Student: How does a nanobody grip a site that mixes greasy helical side chains with lysines and exposed backbone? It has to cover the nonpolar surface while giving polar groups a substitute for water. The target is an SCP2 sterol-binding domain-containing protein from a Saprospiraceae bacterium.

Target sequence: METFDFLMNLPNKVNALALEGMNTCFHFDLEGEGGGQVSVIVENGKMISQSGLVGTASCIIRAQAADLKKVFKGELNPMMAILTGKLKISNQAEMLKFAKLLGWM

Starting nanobody: DVQLQASGGGSVQAGGSLRLSCVASQNISSMNQVGWYRQVPGSQRERVALIMGFIKDYAGSVEGRFTISRDNAKNSIYLQMNNLKPEDSAVYYCRALKGNPYWGQGTQVTVSS

Backbone model:
């Protein structure tokens, strides 16, 4: 599954109970094959994904699509990806919310 | 180190069902990811189904037919495999990710036409 498609379908994969009390917006700006721009928006416990960098982001994530795909597959440790600059994050505190959804924190 | 023991494989006719089980030696609630991969000889292992925190993710070829679940009290991960097809024949491996990946022993699934 391509990284863009995974993020676009994330609302269909997440347990809605995990979204209670969450209000945030993530912009994913991904380069390379399988990449693109995706906004993941959580409001009132509902998540939606939209193509493009929509609205005002609380956190911007920049990476090569292939590197983020490896992180999702468990082939690249997310902390190592951040430390080596393969995953660039504008707001670490806000990223923690996303990381918890994925079981990484 | 995490030890994983996979079981539940076997031979089944196309359209049939199997349930795979994987028992972990440590508390699976502390794992970053748990899931199932499969491998046909001569190919790389491929993802079948993962649980990543609050996210479940399936390979497109099995979506709607396979269901991953976990039982933290039993330290167990399951794969319910319905409407099996010959192309599902492979050795199935469970995996747990706790900083590092840990693999179970394979269990063979063979689906006959």
């Amino acid at each position: 599954m391509e990284t863009f498609d995974f993020l676009m379908n994330l609302p269909n994969k997440v347990n809605a109970l995990a979204l209670e009390g969450m209000n945030t917006c993530f912009h994913f700006d991904l380069e390379g094959e399988g990449g693109g721009q995706v906004s993941v928006i959580v409001e009132n416990g509902k998540m939606i994904s939209q193509s493009g960098l929509v609205g005002t982001a609380s956190c911007i994530i920049r990476a090569q699509a292939a590197d983020l795909k490896k992180v999702f597959k468990g082939e690249l440790n997310p902390m190592m990806a951040i430390l080596t600059g393969k995953l660039k994050i504008s707001n670490q505190a806000e990223m923690l919310k996303f990381a918890k959804l994925l079981g990484w924190m | 180190d995490v030890q994983l023991q996979a079981s539940g494989g076997g031979s089944v006719q196309a359209g049939g069902s199997l349930r795979l089980s994987c028992v972990a030696s440590q508390n699976i609630s502390s794992m970053n990811q748990v899931g199932w991969y499969r491998q046909v000889p001569g190919s790389q292992r491929e993802r079948v189904a993962l649980i990543m925190g609050f996210i479940k993710d399936y390979a497109g070829s099995v979506e709607g037919r396979f269901t991953i679940s976990r039982d933290n009290a039993k330290n167990s991960i399951y794969l319910q495999m319905n409407n099996l097809k010959p192309e599902d024949s492979a050795v199935y491996y469970c995996r747990a990710l706790k900083g590092n990946p840990y693999w179970g022993q394979g269990t063979q699934v063979t689906v006959s036409s």

Tutor: The starting design lays CDR2 against target Phe6, Leu10, Lys13, Leu101 and Leu102, while CDR1 and CDR3 hydrogen-bond to the target's backbone. All structures and binding effects here are computed, not measured. Numbering runs sequentially along each chain, without an antibody scheme. Each round mutates the best design so far, the incumbent.

Student: The first round is Gln33Asn/Gly99Thr. In CDR1, Gln33 hydrogen-bonds to the backbone of target Phe72; Gly99 in CDR3 has no steady partner. If I drop this pair, am I missing a better binder?

Tutor: No, predicted binding declines sharply, and no reliable pose emerges. The shorter asparagine may fail to reach that backbone, but this round cannot separate the two mutations.

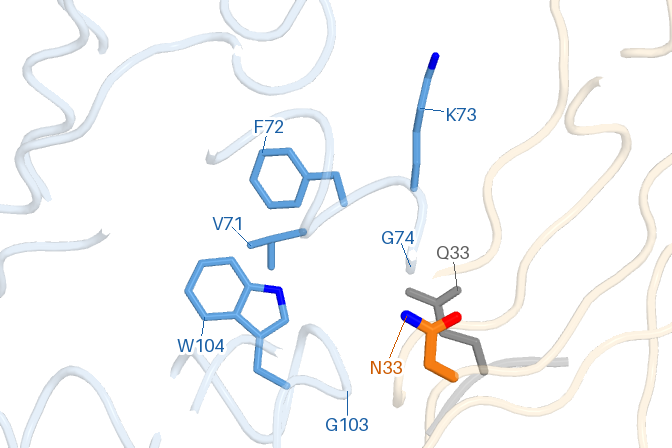
Gln33Asn is shown near target Phe72, Lys73 and Trp104, with the old side chain gray, the new one orange and target residues blue. The close-ups each come from a single predicted structure, whose polar contacts are dashed; the text follows the consensus of the predictions, so the two can differ.

Student: Leu50, in the binder's CDR2, makes no steady target contact. Is Leu50Trp harmful or helpful to the complex?

Tutor: Neither; it is predicted to be roughly neutral, so the incumbent stays. Tryptophan finds no steady partner either. Binder Asn32 gains packing against target Gly103, while binder Gln33 and Arg95 lose their bonds to the target's backbone, changes that may offset each other.

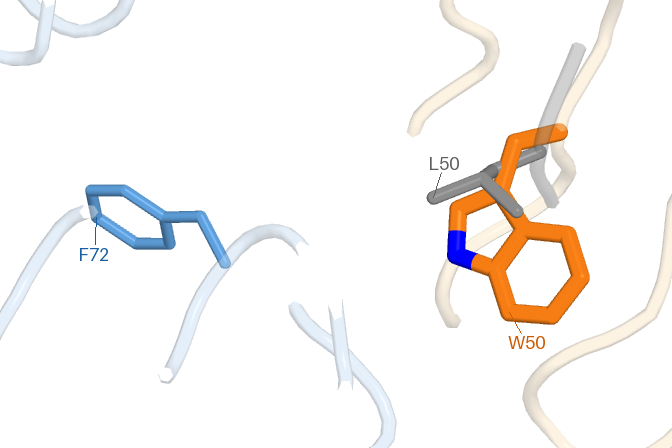
Leu50Trp is shown with target Phe72.

Student: Binder Asn32 hydrogen-bonds to the backbone of target Gly103. Asp57, in CDR2, rests against target Phe6 and forms a salt bridge with target Lys13. Does Asn32Ser/Asp57Glu hold on more tightly?

Tutor: Seemingly not; its modelled grip loosens greatly, and its placement becomes uncertain. Glutamate keeps the charge but adds length, while serine shortens the reach, so either could misplace a polar contact.

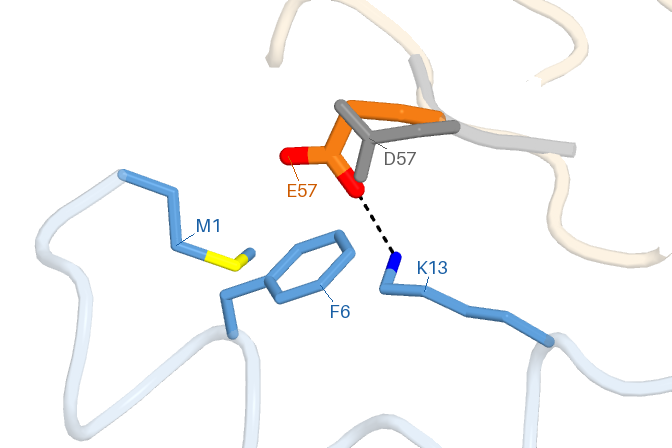
Asp57Glu appears beside target Met1, Phe6 and Lys13.

Student: Leu97 in CDR3 only grazes target Gly74. Would leaving Leu97Lys off the panel cost me a better binder?

Tutor: No, drop it; computed binding falls steeply, with no dependable pose. So faint a contact hardly explains that, though a positive charge may be unwelcome near target Lys73.

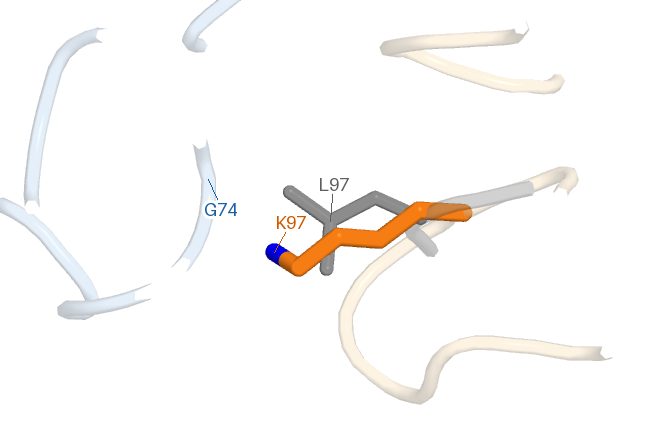
Leu97Lys is drawn with target Gly74.

Student: Ile55 in CDR2 nestles among target Leu10, Lys13, Val14 and Leu102. Does Ile55Met harm or help?

Tutor: It does great harm in the prediction, leaving no trustworthy arrangement. Methionine is also hydrophobic, so its longer, unbranched shape is the likelier problem.

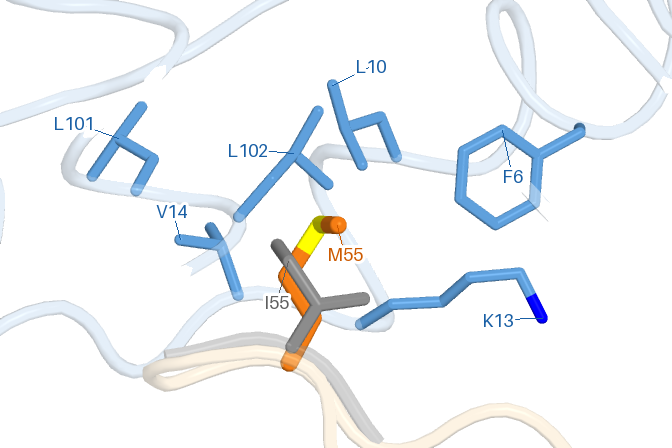
Ile55Met is overlaid on the earlier pose, among target Leu10, Lys13, Val14 and Leu102.

Student: Asp57Ile replaces the binder aspartate that meets target Phe6 and pairs with target Lys13. Is the hold any tighter?

Tutor: Apparently not; it is predicted to be far looser, and the contacts cannot be read reliably. Isoleucine cannot form the salt bridge, which probably matters more than extra nonpolar surface.

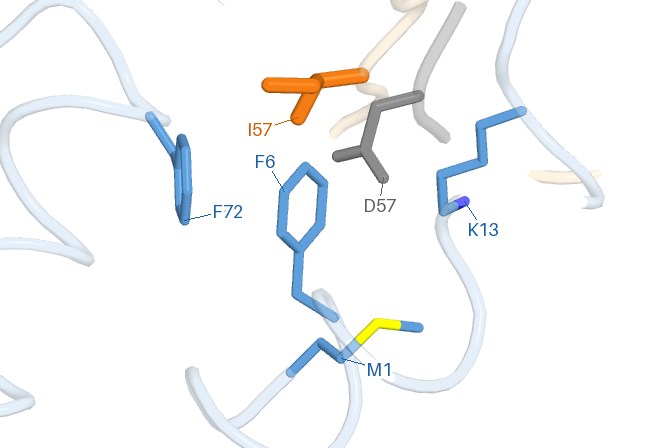
Asp57Ile appears with target Met1, Phe6, Lys13 and Phe72.

Student: Ile55Leu/Gly99Asn changes the isoleucine lying against target Leu10 and Val14, plus the glycine with no steady contact. Would I miss an improvement by skipping it?

Tutor: No, expected binding is much poorer, with no settled pose. Leucine branches farther from the backbone than isoleucine and may fit badly, although the asparagine could also be responsible.

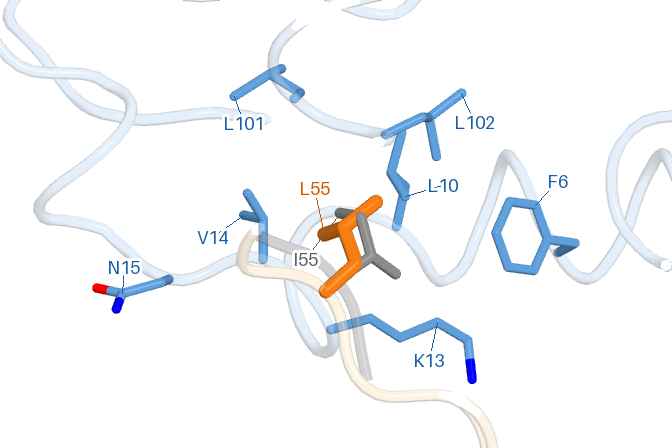
Ile55Leu is laid onto the earlier pose, near target Leu10, Val14 and Leu102.

Student: Arg95 in CDR3 hydrogen-bonds to the backbone of target Lys73. Is Arg95Asp helpful or harmful?

Tutor: Very harmful, by the prediction, and the binder has no clear placement. A short, negative side chain presumably cannot replace a long hydrogen-bond donor.

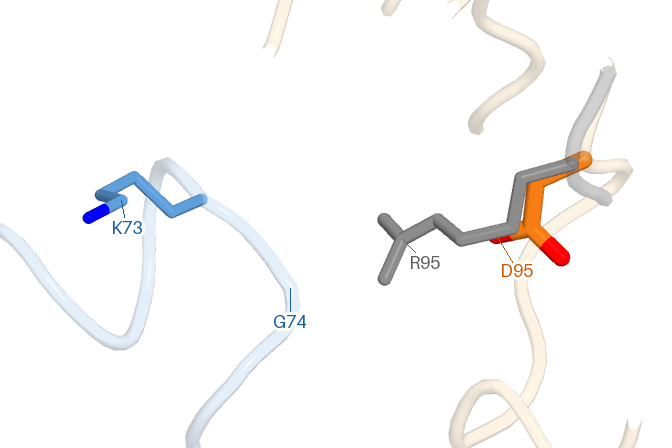
Arg95Asp is superimposed on the earlier pose beside target Lys73 and Gly74.

Student: Arg95Thr swaps that same partner of target Lys73 for a neutral residue. Does this variant grip more firmly?

Tutor: Seemingly not; the computed grip is much weaker and the pose unresolved. Since threonine also fares badly, losing arginine's reach or charge seems enough to do the damage.

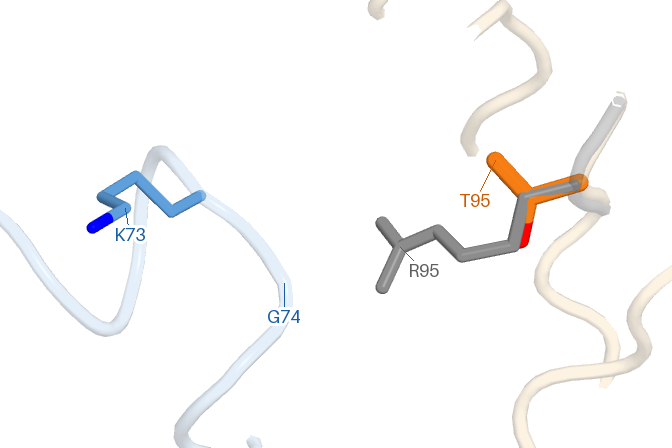
Arg95Thr is overlaid on the earlier pose with target Lys73 and Gly74.

Student: Phe54 in CDR2 touches target Ala18, Lys100 and Leu101, and its backbone bonds to those of target Asn15 and Leu101. If I drop Phe54Gln, do I miss a better binder?

Tutor: Yes, keep it; it is predicted to bind better and becomes the incumbent. Glutamine retains the backbone bonds and the packing against target Ala18 and Leu101. It gives up target Lys100 but touches and hydrogen-bonds to target Asn15, suggesting that an amide suits this polar edge. Binder Asn32 also gains contact with target Trp104.

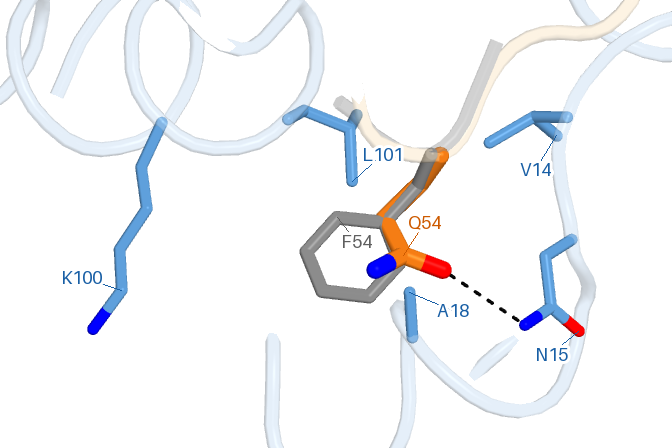
Phe54Gln is shown among target Asn15, Ala18, Lys100 and Leu101.

Student: Next door, binder Gly53 brushes target Leu101, Leu102 and Gly103. Does Gly53Leu help or hurt the complex?

Tutor: It hurts predicted binding severely, and no convincing pose remains. There may be no room for a side chain, or the loop may need glycine's backbone freedom.

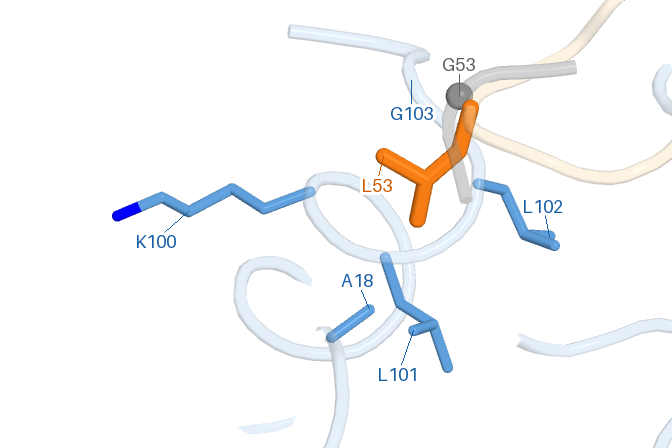
Gly53Leu appears near target Leu101, Leu102 and Gly103.

Student: Gln33Trp replaces the binder glutamine bonded to the backbone of target Phe72. Does it hold the target more tightly?

Tutor: Seemingly not; the modelled hold is far weaker, with no reliable contacts to inspect. Together with the earlier asparagine variant, this suggests that glutamine's length and slim polar tip suit the spot.

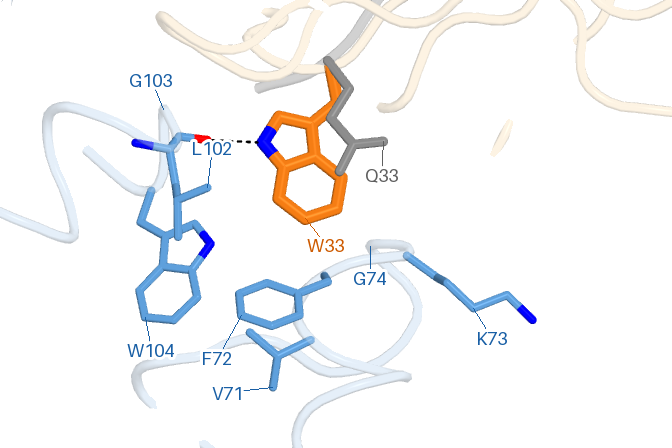
Gln33Trp is drawn with target Val71, Phe72, Lys73 and Trp104.

Student: In the incumbent, Ile55 touches target Phe6 as well as Leu10, Lys13, Val14 and Leu102. Would discarding Ile55Glu mean losing a better binder?

Tutor: No, predicted binding drops a long way, and the pose is uncertain. Despite target Lys13 nearby, burying a carboxylate in this mostly oily patch is probably costly.

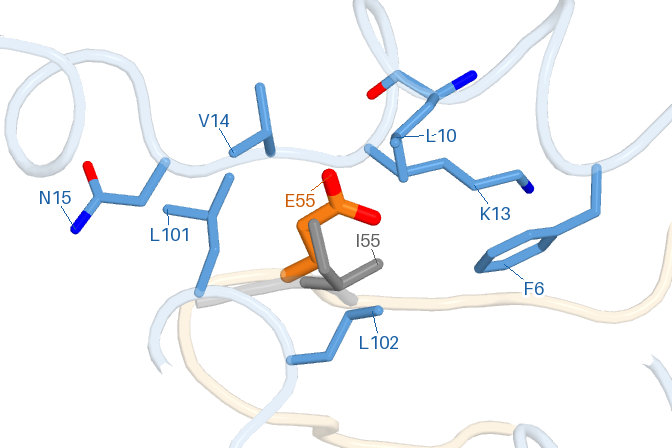
Ile55Glu is laid onto the earlier pose among target Phe6, Leu10, Lys13 and Leu102.

Student: And Ile55Val, against those same target residues: harmful or helpful?

Tutor: Helpful, the prediction says, and it joins the incumbent. Valine keeps target Leu10, Lys13, Val14 and Leu102 but loses Phe6, and binder Asn32 loses target Trp104. The contacts alone don't explain the gain. Perhaps valine fits more easily while preserving isoleucine's branch at the beta carbon, which methionine, leucine and glutamate all lack.

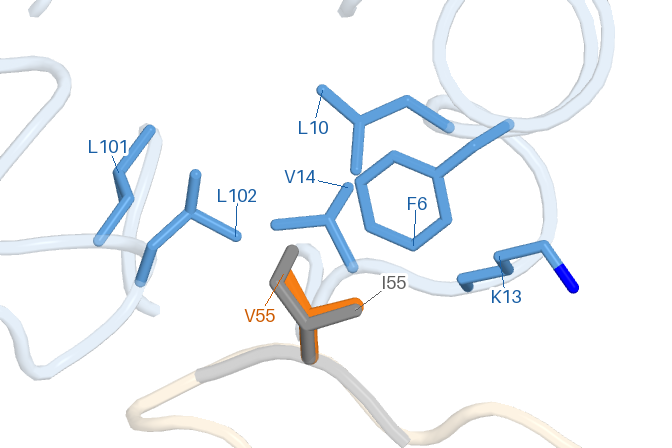
Ile55Val is shown with target Phe6, Leu10, Lys13, Val14 and Leu102.

Student: Binder Asn32 bonds to the backbone of target Gly103, and binder Leu97 now rests against target Gly74. Does Asn32Phe/Leu97Tyr hold on more tightly?

Tutor: Seemingly yes; predicted binding improves, and both mutations carry forward. Phe32 trades the hydrogen bond for packing against target Asn77, Pro78 and Trp104. Tyr97 keeps target Gly74 and bonds to the backbone of target Asn77. Binder Met52 gains target Phe72, and binder Arg95 shifts its bond from target Lys73 to Gly74. The rings plausibly cover this surface better, though neither can be credited alone.

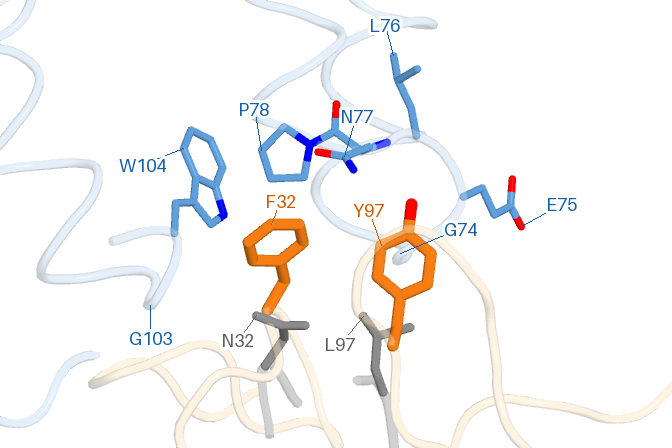
Asn32Phe/Leu97Tyr appears with target Gly74, Asn77, Pro78, Gly103 and Trp104.

Student: Binder Gln33 still bonds to target Phe72, and Lys56 in CDR2 pairs backbone to backbone with target Lys13. Am I passing up a better binder if I drop Gln33Gly/Lys56Asp?

Tutor: No, computed binding is far worse, without a credible pose. Glycine removes the glutamine side chain, a likely cause, but the charge reversal may contribute.

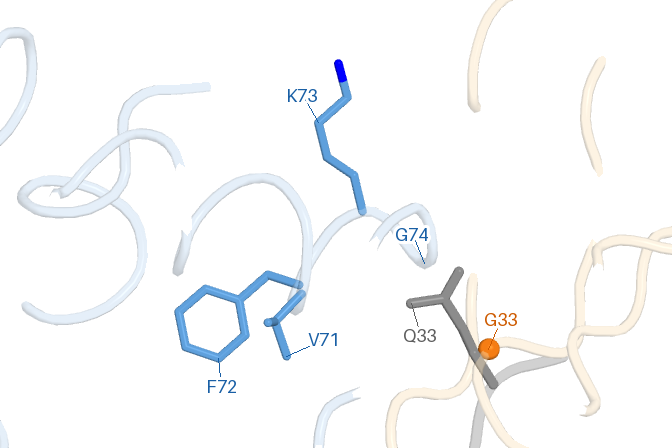
Gln33Gly is superimposed on the earlier pose near target Val71, Phe72, Lys73 and Gly74.

Student: Lys56Ile/Tyr97Lys changes that backbone partner of target Lys13, along with the tyrosine meeting target Gly74 and Asn77. Does it help or harm?

Tutor: It is predicted to harm binding greatly. Ile56 keeps the backbone bond, while Lys97 bonds to the backbone of target Gly74 in place of tyrosine's contacts. Binder Phe32 loses target Pro78, binder Met52 loses target Phe72, and binder Arg95 loses its bond to target Gly74. That points toward position 97 without clearing the isoleucine.

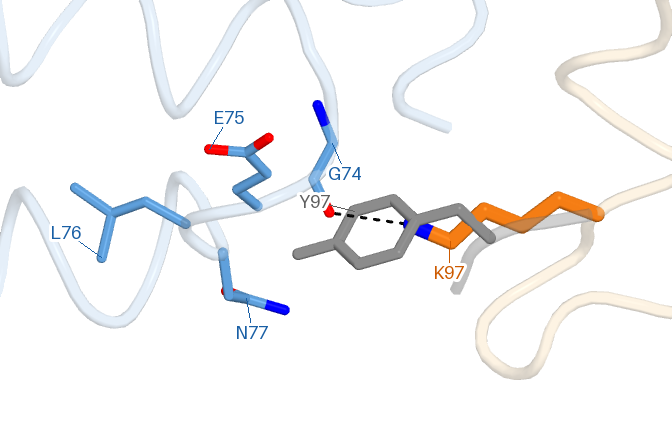
Tyr97Lys is drawn beside target Gly74, Glu75, Leu76 and Asn77.

Student: Tyr97Arg alone replaces the ring that meets target Gly74 and Asn77. Is its grip tighter?

Tutor: Apparently not; the modelled grip loosens greatly. Arginine only skims target Lys73, Gly74 and Glu75, and binder Met52 and Arg95 lose the same contacts as in the previous round. Long, positive side chains seem ill suited here.

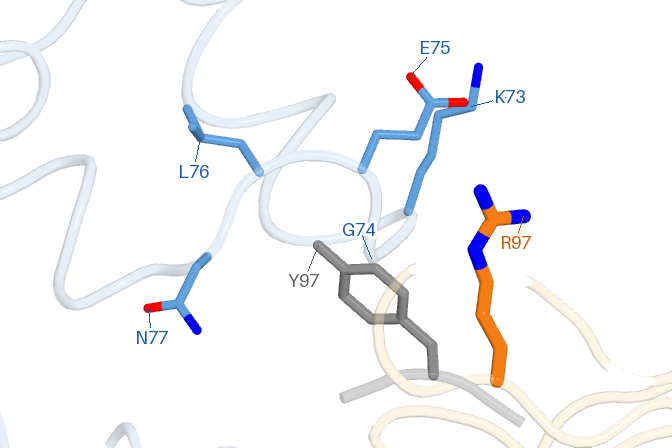
Tyr97Arg is shown along target Lys73 through Asn77.

Student: Binder Leu50 now lightly touches target Phe72, and binder Gly99 just reaches target Asn77. Would dropping Leu50Ile/Gly99Thr mean missing a better binder?

Tutor: Yes, keep it; predicted binding improves, making it the incumbent. Both new residues still only graze those partners. However, binder Tyr97 gains packing against target Leu76 and Asn77, and the backbone of binder Lys98 bonds to target Asn77. The effect may be indirect, through loop shape, and could come from either mutation. It also makes Gln33Asn the likelier culprit in the first round, although the background differs.

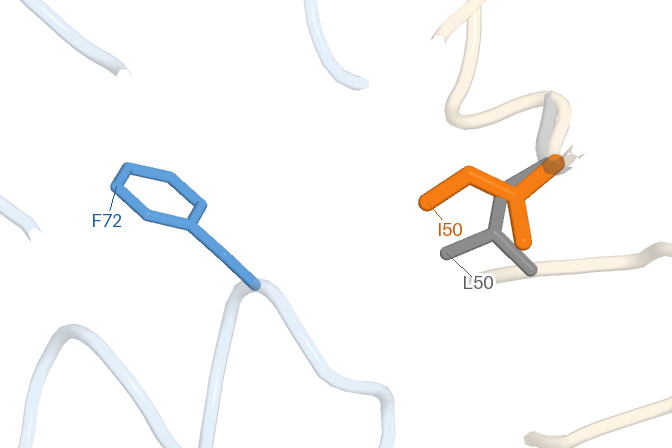
Leu50Ile appears beside target Phe72.

Student: Which design comes out best overall?

Tutor: This incumbent, carrying Asn32Phe/Leu50Ile/Phe54Gln/Ile55Val/Leu97Tyr/Gly99Thr. It is predicted to bind far better than the start, with a confidently modelled interface.

Final sequence: DVQLQASGGGSVQAGGSLRLSCVASQNISSMFQVGWYRQVPGSQRERVAIIMGQVKDYAGSVEGRFTISRDNAKNSIYLQMNNLKPEDSAVYYCRAYKTNPYWGQGTQVTVSS

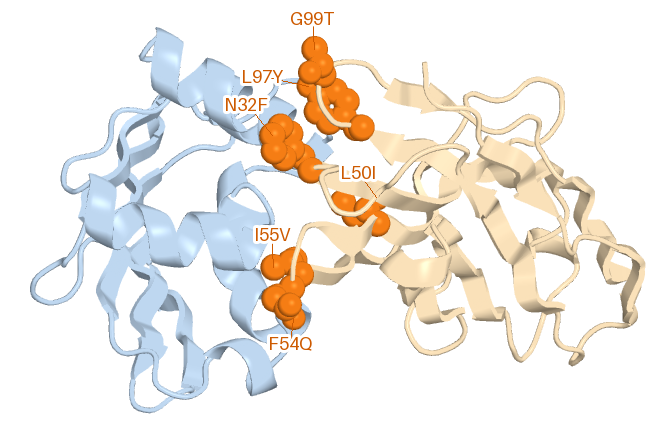
The whole final complex is shown with the target pale blue, the binder pale orange and side chains that differ from the start as orange spheres.

Student: So what does this target want from a binder?

Tutor: In CDR2, the predictions favor a small, beta-branched hydrophobe, Val55, against target Leu10, Val14 and Leu102. Around it they favor Gly53, the amide of Gln54 beside target Asn15, and Asp57 paired with target Lys13. Binder Met52 adds nonpolar packing, though it is never varied, and binder positions 54 and 56 supply backbone hydrogen bonds.

In CDR1 and CDR3, they favor Gln33 and Arg95 as donors long enough to reach the target's backbone, and the aromatic pair Phe32 and Tyr97 around target Gly74 to Pro78 and Trp104. Binder Ile50 and Thr99 are supported only as a pair.

They argue against bulk at binder position 53, longer or charged side chains at 55, positive charge at 97, and giving up Gln33, Asp57 or Arg95.